# Editing a minibinder against a bacterial DUF5615 domain-containing protein

The target is a DUF5615 domain-containing protein from Bacteria.

Target sequence: MYKILSDECIHKDIIDALRLAGHKITTVHEIKMSGSTDLEVFNYAYKNKLVLFTFDRGFGDIFTFDISGSSGVVIESINQMDKGEIIDIAIAFFSELRDLQGKLVIIGKTKIRIIERQSF

Starting minibinder sequence: QKKISKKTFKKLIKFFKNAMKALYKILLEEADDDDDDDDDDDDELLEKMFNSIYNDIYDAEKLIKQNASNKELKKILEKIIKKFKDFFRVYDIQ

Predicted structure:
């Protein structure tokens, strides 16, 4: 089961579905970090060994965020998707248990990208 | 050949890091593509090339911190430049 920190933009339907599947989801709102910088949110996930799940492409700046030491960052790229697609793709991705340690994962409509340091 | 200063080396690394933003955008846009008949081999190659450049940039930063020889610094820069060129050749079928 994943332990996830989700940002404020993640649809409630996704949060609810992942909780029903047995994942431990904490939102930025629930930890009272609404309005925090991206770096503050990333560092919280990093420190607490949480997978960061977000729609914010800005977390993909691999030279600002120490992804390699993280528990993983999952960005869903939603620009080309309707709400149903966003929900279904997110649920499908998290339904399969993967080693996300040190990986930046980009979930798109048709493809999953994995960006990672060699040797981690 | 020509020696490279630490200052110039660091400027080039910063340039490469900024250039990686363009490659990242390309990977994001291809992940959003509706067309299921994409050339999957080229797509996986672009992702692999991105990761390879990412690792070389990290290695270049280690080399400068370790006071690596000018020869080693030039070698890693040439390797990174070639990989950027190769990435765009695969992506840009002009």
């Amino acid at each position: 089961m994943y332990k996830i920190l989700s940002d404020e933009c993640i649809h409630k339907d996704i949060i609810d579905a992942l909780r029903l599947a047995g994942h431990k989801i904490t939102t930025v709102h629930e930890i009272k970090m609404s309005g925090s910088t991206d770096l503050e949110v990333f560092n919280y996930a990093y420190k607490n060994k949480l997978v960061l799940f977000t729609f914010d492409r800005g977390f993909g700046d691999i030279f600002t965020f120490d992804i390699s030491g993280s528990s993983g960052v999952v960005i869903e790229s939603i620009n080309q998707m309707d709400k149903g697609e966003i929900i279904d793709i997110a649920i499908a991705f998290f339904s399969e248990l993967r080693d996300l340690q040190g990986k930046l994962v980009i979930i798109g409509k048709t493809k999953i990208r994995i960006i990672e340091r060699q040797s981690f | 050949q020509k020696k490279i200063s630490k200052k110039t080396f660091k400027k080039l690394i910063k340039f490469f890091k900024n250039a990686m933003k363009a490659l990242y955008k390309i990977l994001l846009e291809e992940a959003d593509d509706d067309d299921d008949d994409d050339d999957d081999d080229d797509d996986e190659l672009l992702e692999k090339m991105f990761n390879s450049i990412y690792n070389d940039i990290y290695d270049a930063e280690k080399l400068i911190k370790q006071n690596a020889s000018n020869k080693e610094l030039k070698k890693i820069l040439e390797k990174i430049i070639k990989k950027f060129k190769d990435f765009f050749r695969v992506y840009d079928i002009q």

All structures and binding effects described here are computed predictions, not experimental measurements.

## Round 1

The edits A31→Y, D43→M and Y54→I come first, and predicted binding worsens greatly. In the starting design, binder A31 forms backbone hydrogen bonds with target K109 and T110, and binder D43 forms salt bridges with target K111 and R113. Binder Y54 lies against target I62, F63, I115, E116 and R117. The variant cannot be placed reliably, so the cause is unresolved. The starting design remains the incumbent.

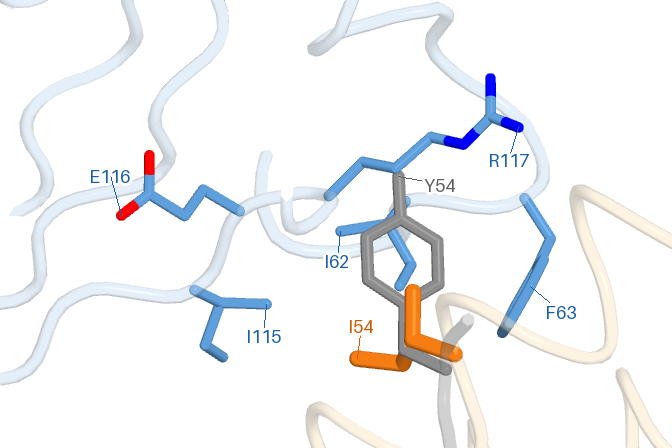
Binder Y54→I beside target I62, F63, I115, E116 and R117, with the old side chain gray, the new one orange and target residues blue. Each close-up shows one of several predicted models, with close polar atoms joined by dashes; some don't hold up in repeat predictions, and the text doesn't count them.

## Round 2

Modelling K17→S, N51→L and N55→R suggests much poorer binding. In the incumbent, binder K17 rests on target F63, while binder N51 and N55 hydrogen-bond to the target backbone at I114, E116 and Q118. Leucine has no polar group to replace the amide of N51, which may matter, but no dependable pose emerges to show it. The edits are discarded.

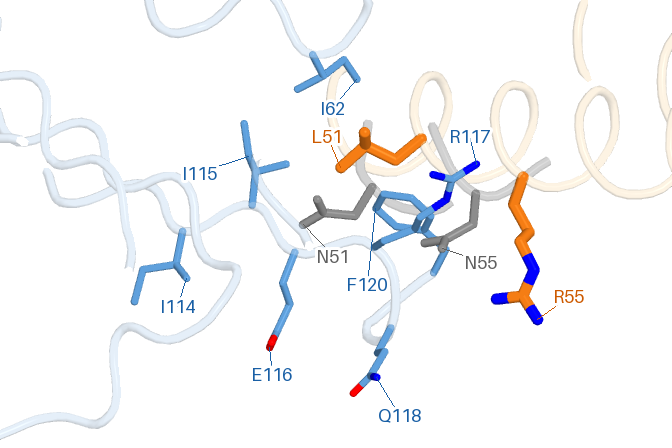
Binder N51→L and N55→R beside target I114, I115, E116, R117 and Q118.

## Round 3

Versus the incumbent, the design with E29→D and N55→T is predicted to bind better. Binder D29 just reaches target R57, whereas E29 had no lasting contact. Binder T55 retains the contact with target R117 and the hydrogen bond to the Q118 backbone, but packs less against Q118. These small differences do not clearly explain the gain. Both edits are carried forward.

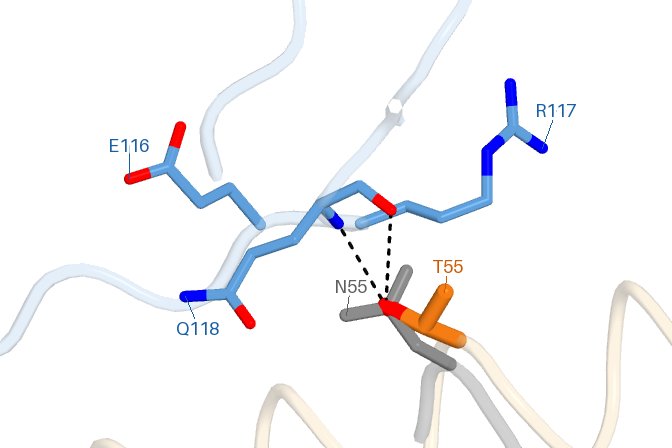
Binder N55→T beside target E116, R117 and Q118.

## Round 4

With Y24→N and L27→Q, predicted binding worsens. Binder Y24, in the first helix, covers target G60, I106 and I115 and hydrogen-bonds to the R57 backbone. N24 instead hydrogen-bonds to the G60 backbone and R113. Binder Q27 stays against target R113 and hydrogen-bonds to it, while binder D43 and E47 lose their salt bridges to that arginine. The new polar contacts probably cannot repay the lost ring packing and charge pairs. Neither edit is kept.

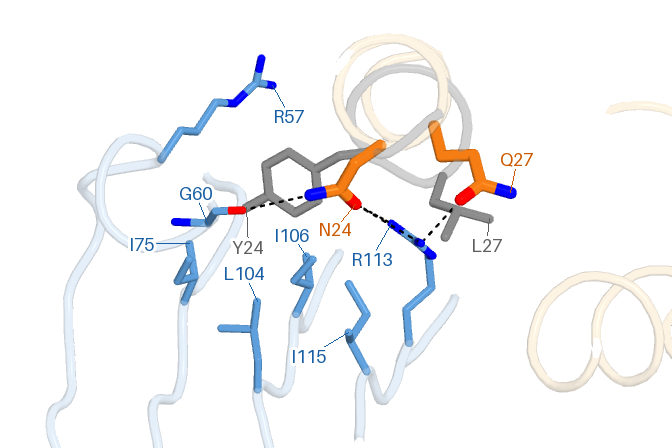
Binder Y24→N and L27→Q beside target R57, G60, I106, R113 and I115.

## Round 5

Modelling L28→I and K74→M suggests essentially unchanged binding. Binder I28 meets target R57 and I106 just as leucine does, consistent with their similar size and hydrophobicity. Binder position 74, in the third helix, stays clear of the target with either residue. Binder D29 gains a salt bridge to target R57 without evident benefit, and the incumbent stands.

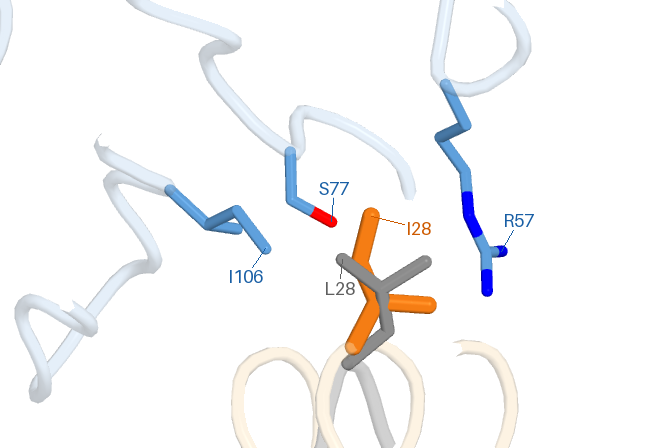
Binder L28→I beside target R57, S77 and I106.

## Round 6

Compared with the incumbent, D43→H with Y54→V is predicted to bind worse. Binder H43 touches target K111 but lacks aspartate's salt bridges to K111 and R113. Binder V54, in the second helix, still reaches target I62 and F63 but not I115, E116 or R117, and binder F50 loses target I62. Reduced charge pairing and a smaller side chain could each contribute. Both edits are dropped.

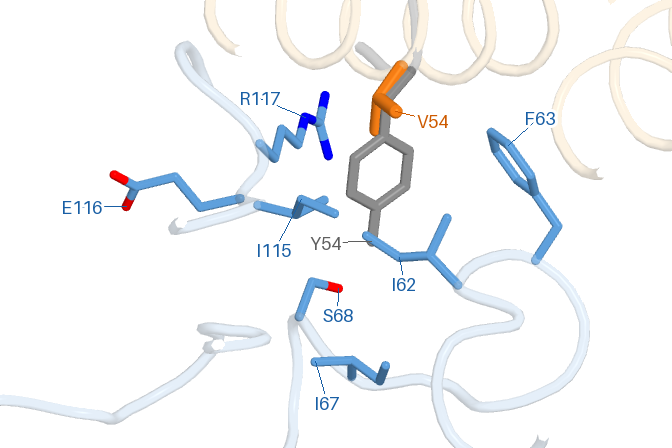
Binder Y54→V beside target I62, F63, I115, E116 and R117.

## Round 7

For L28→F, A31→V and I57→V together, predicted binding improves. Binder F28 retains target R57 and I106 and extends to I75 and S77. Binder A31 only grazes the target, whereas V31 sits against I106, G108, K111 and R113 and forms a backbone hydrogen bond with K109. Binder V57 preserves the contact with target F63.

Nearby, binder D29 and E30 gain salt bridges to target R57 and R113, respectively, although binder D32 loses its bridge to R57 and binder K25 comes close to that like charge. Fuller packing around target I106 is a plausible source of the gain. All three edits enter the incumbent.

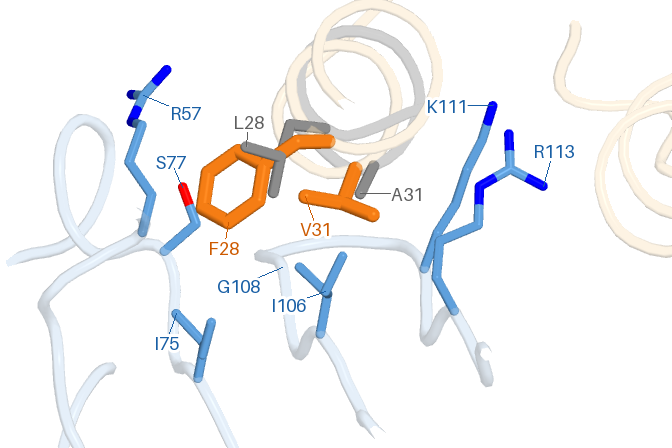
Binder L28→F and A31→V beside target R57, I75, S77, I106, G108, K111 and R113.

## Round 8

Modelling D32→E and I53→L suggests poorer binding. Binder D32, at the end of the first helix, hydrogen-bonds to target S77, but the longer glutamate finds no lasting partner. Binder V31 also loses its contact with target G108 and its backbone bond to K109, and binder E30 loses its salt bridge. Binder position 53 is off the interface in both designs, so a disturbed helix end is the likelier explanation. The incumbent is retained.

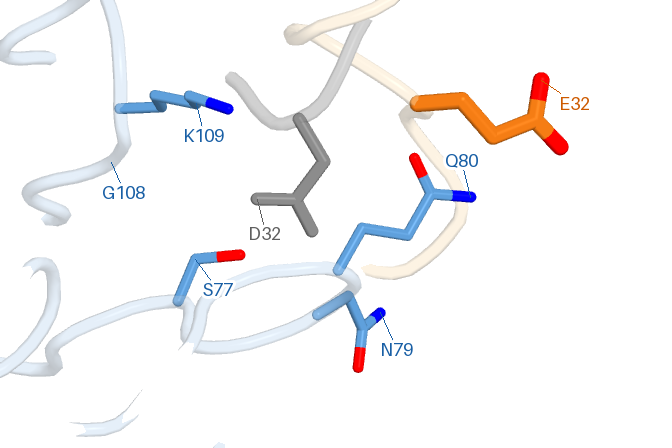
Binder D32→E beside target S77, Q80, G108 and K109.

## Round 9

Relative to the incumbent, F28→L with D43→E is expected to bind worse. Binder L28 gives up target I75 and S77, while binder Y24 loses target I115 and binder V31 loses its backbone bond to target K109. Binder E43 preserves the salt bridges to target K111 and R113, though not the hydrogen bond from its own backbone to R113. With those bridges intact, looser fit seems the more likely cost. Neither edit is adopted.

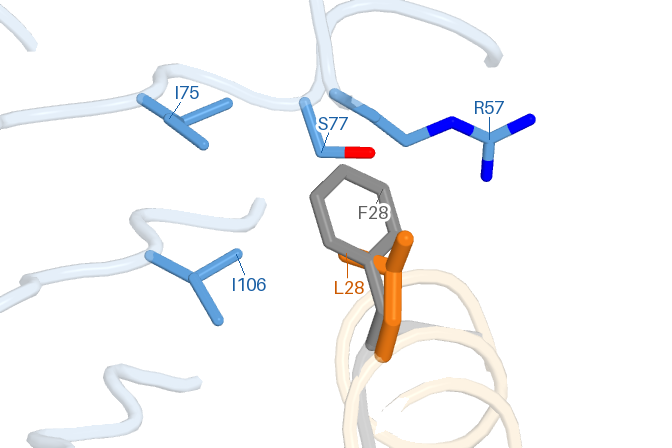
Binder F28→L beside target R57, I75, S77 and I106.

## Round 10

With D43→Q and K48→D, computed binding worsens. Neutral binder Q43 no longer engages target K111 or R113, whereas the backbone at binder position 48 hydrogen-bonds to target Q118 with either side chain. Binder Y24 and F28 also lose their contacts with target R57. The result is consistent with a preference for an acid opposite K111 and R113, and the edits are set aside.

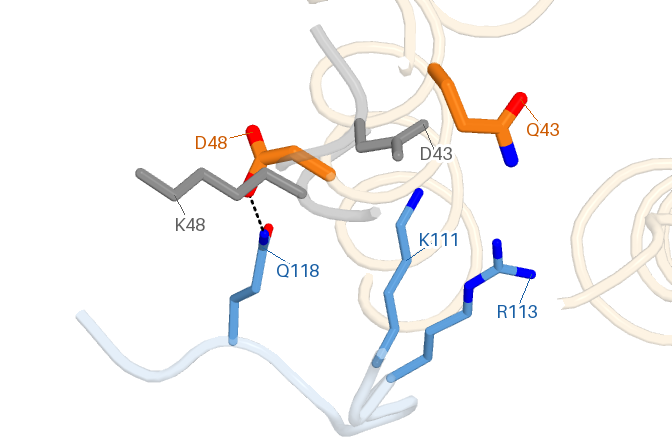
Binder D43→Q and K48→D beside target K111, R113 and Q118.

## Round 11

Modelling E47→D, S52→Q and V57→F suggests much poorer binding. The shorter binder D47 keeps the salt bridge to target R113 but no longer reaches I114. Binder Q52 loses serine's marginal contact with target Q118, and binder F57 meets target F63 as valine does. The backbone of binder D43 also loses its bond to target R113. These modest changes do not account for so large a drop. The incumbent stays.

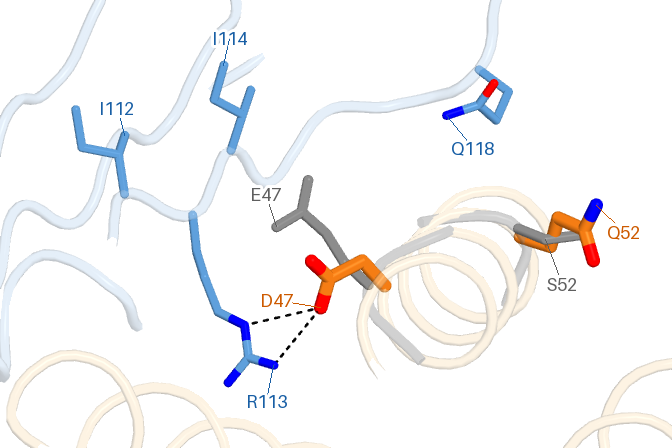
Binder E47→D and S52→Q beside target I112, R113, I114 and Q118.

## Round 12

Versus the incumbent, the combination F28→Y, V31→A and F50→M is predicted to bind far worse. Binder Y28 keeps target I106 but moves toward I115, leaving R57, I75 and S77, perhaps because its hydroxyl fits poorly there. Binder A31 only skims the surface that valine covers, and binder M50 loses phenylalanine's contacts with target I62 and I115. Binder Y24 also parts from target R57, G60 and I106. Packing appears to deteriorate along both helices, and no edit is kept.

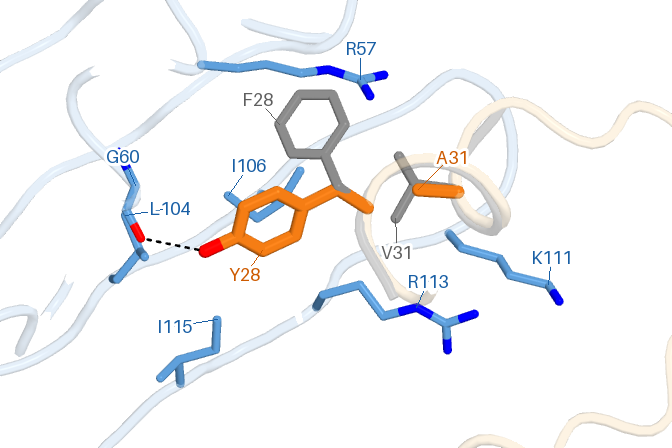
Binder F28→Y and V31→A beside target R57, I106, K111, R113 and I115.

## Round 13

For Y24→H, F50→V and Y54→F, predicted binding worsens sharply, and the variant's position on the target is uncertain. In the incumbent, all three aromatic binder residues converge on target I115, and F50 and Y54 also cover I62. Shrinking two rings' worth of packing and removing the hydroxyl of Y54 may weaken this cluster, but the individual effects cannot be separated. The edits are rejected.

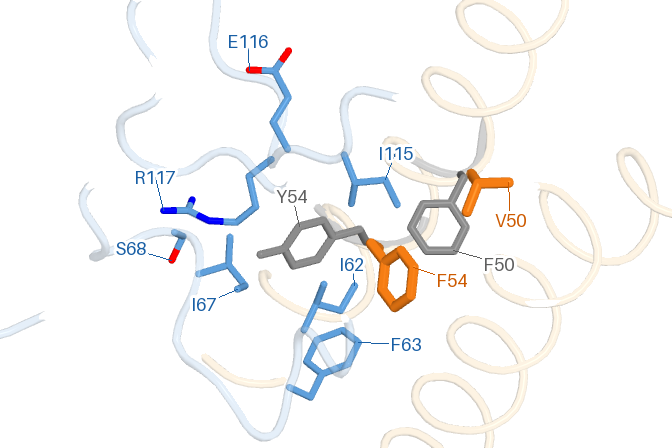
Binder F50→V and Y54→F, laid onto the incumbent's pose, beside target I62, F63, I115, E116 and R117.

## Round 14

Modelling K25→N and D59→K suggests better binding. Binder K25 places a positive charge near target R57, and asparagine replaces that likely repulsion with a hydrogen bond. Binder D59 has no persistent partner, whereas the long K59 side chain lies against target F120, which binder Y58 now also touches. Either change could supply the gain, and both are carried forward.

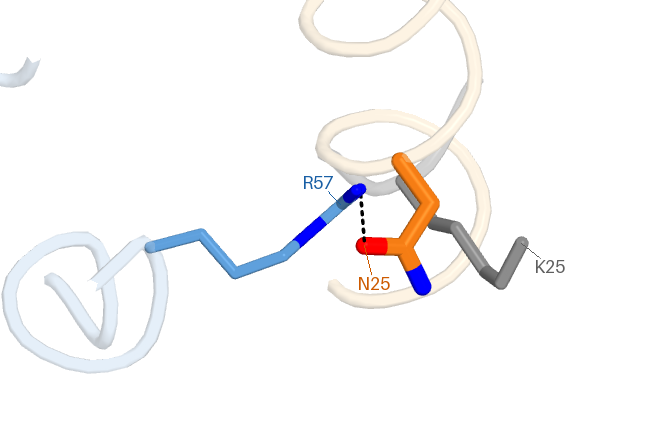
Binder K25→N beside target R57.

## Round 15

Against the incumbent, N25→E with F28→L and E61→W is predicted to bind far worse. Binder E25 turns the hydrogen bond to target R57 into a salt bridge, but binder L28 again gives up target I75 and S77. Binder V31 loses its backbone bonds to target K109 and T110, and binder E30 loses its bridge to target R113. Binder W61 loses glutamate's faint contact with target F63. The added charge pairing apparently cannot offset a looser fit, and the edits are dropped.

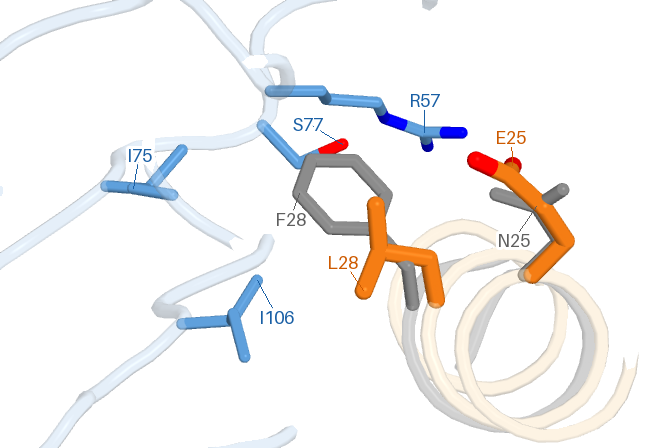
Binder N25→E and F28→L beside target R57, I75, S77 and I106.

## Round 16

With D43→E and Y54→A, predicted binding worsens. Binder E43 keeps the salt bridge to target K111 but here loses the one to R113. Binder A54 merely brushes target I62, F63 and R117, uncovering the broad surface that tyrosine spans, and binder Y58 loses target F120. As in round 6, changes at these two positions arrive together, and both may be costly. The incumbent is unchanged.

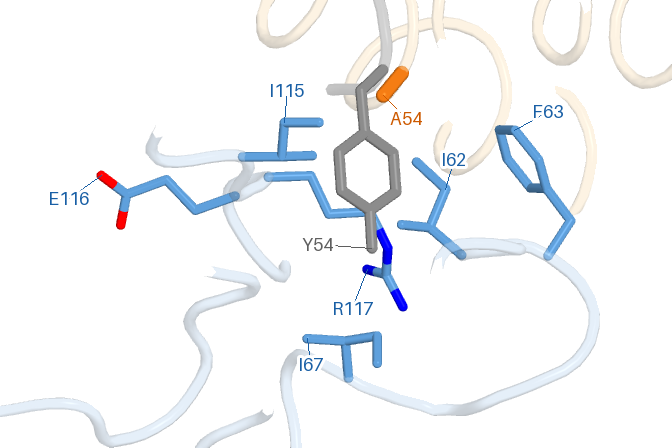
Binder Y54→A beside target I62, F63, I115, E116 and R117.

## Round 17

Modelling F28→I, V31→A and T55→N suggests much poorer binding. Binder I28 retains target R57, S77 and I106 but misses I75. Binder A31 keeps backbone bonds to target K109 and T110, yet loses the one to K111 and all of valine's side-chain packing. Binder N55 still hydrogen-bonds to the target Q118 backbone but exchanges F120 for R117. Thinner hydrophobic coverage probably contributes, and none of the edits is retained.

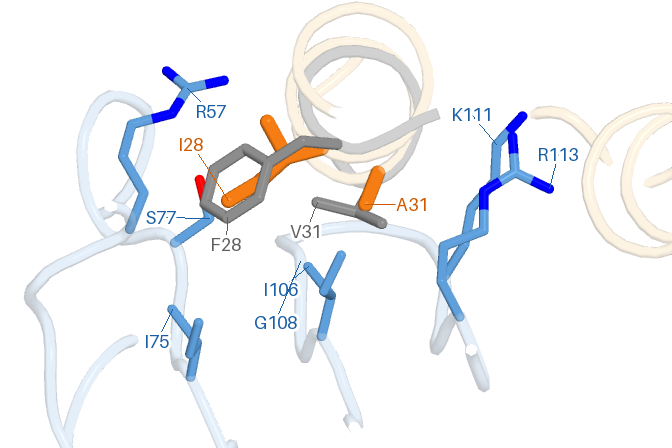
Binder F28→I and V31→A beside target R57, I75, S77, I106, G108, K111 and R113.

## Final design

The best design is that of round 14, which carries K25→N, L28→F, E29→D, A31→V, N55→T, I57→V and D59→K. It is predicted to bind far better than the starting design, with a confidently modelled interface.

Final sequence: QKKISKKTFKKLIKFFKNAMKALYNILFDEVDDDDDDDDDDDDELLEKMFNSIYTDVYKAEKLIKQNASNKELKKILEKIIKKFKDFFRVYDIQ

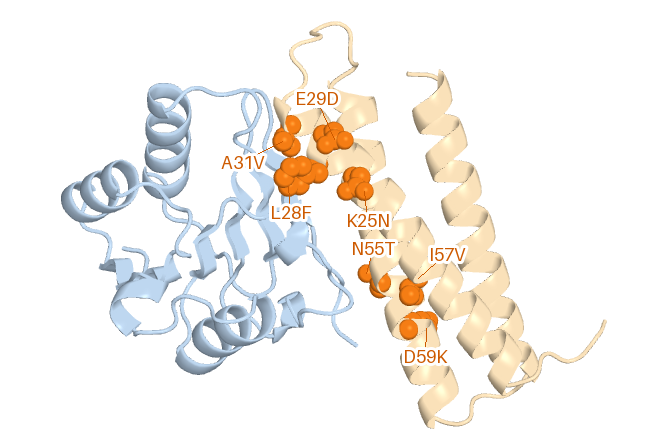
The final complex, with the target pale blue, the binder pale orange and side chains that differ from the start shown as orange spheres.

## What the predictions favor

Because edits always come in groups, preferences at single positions are inferred.

The predictions favor broad hydrophobic coverage of target I62, F63, I106 and I115. On the binder's first helix, this means tyrosine at 24, phenylalanine at 28 to reach target I75, and valine at 31 beside the K109–K111 loop. On the second helix, it means phenylalanine at 50, tyrosine at 54 and a modest aliphatic residue at 57.

Around this core, the favored design sets acids against the target's basic residues: binder D29 at target R57, binder E30 and E47 at R113, and binder D43 at K111 and R113. Compact polar side chains supply hydrogen bonds, from binder N25 to target R57, binder D32 to target S77, and binder N51 and T55 to the target backbone at I114, E116 and Q118. Binder Y58 and K59 extend the interface to target F120.

The predictions argue against shrinking the aromatic residues or V31, neutralizing position 43, lengthening D32 and placing a positive charge beside target R57. They also suggest that an extra salt bridge seldom compensates for lost packing.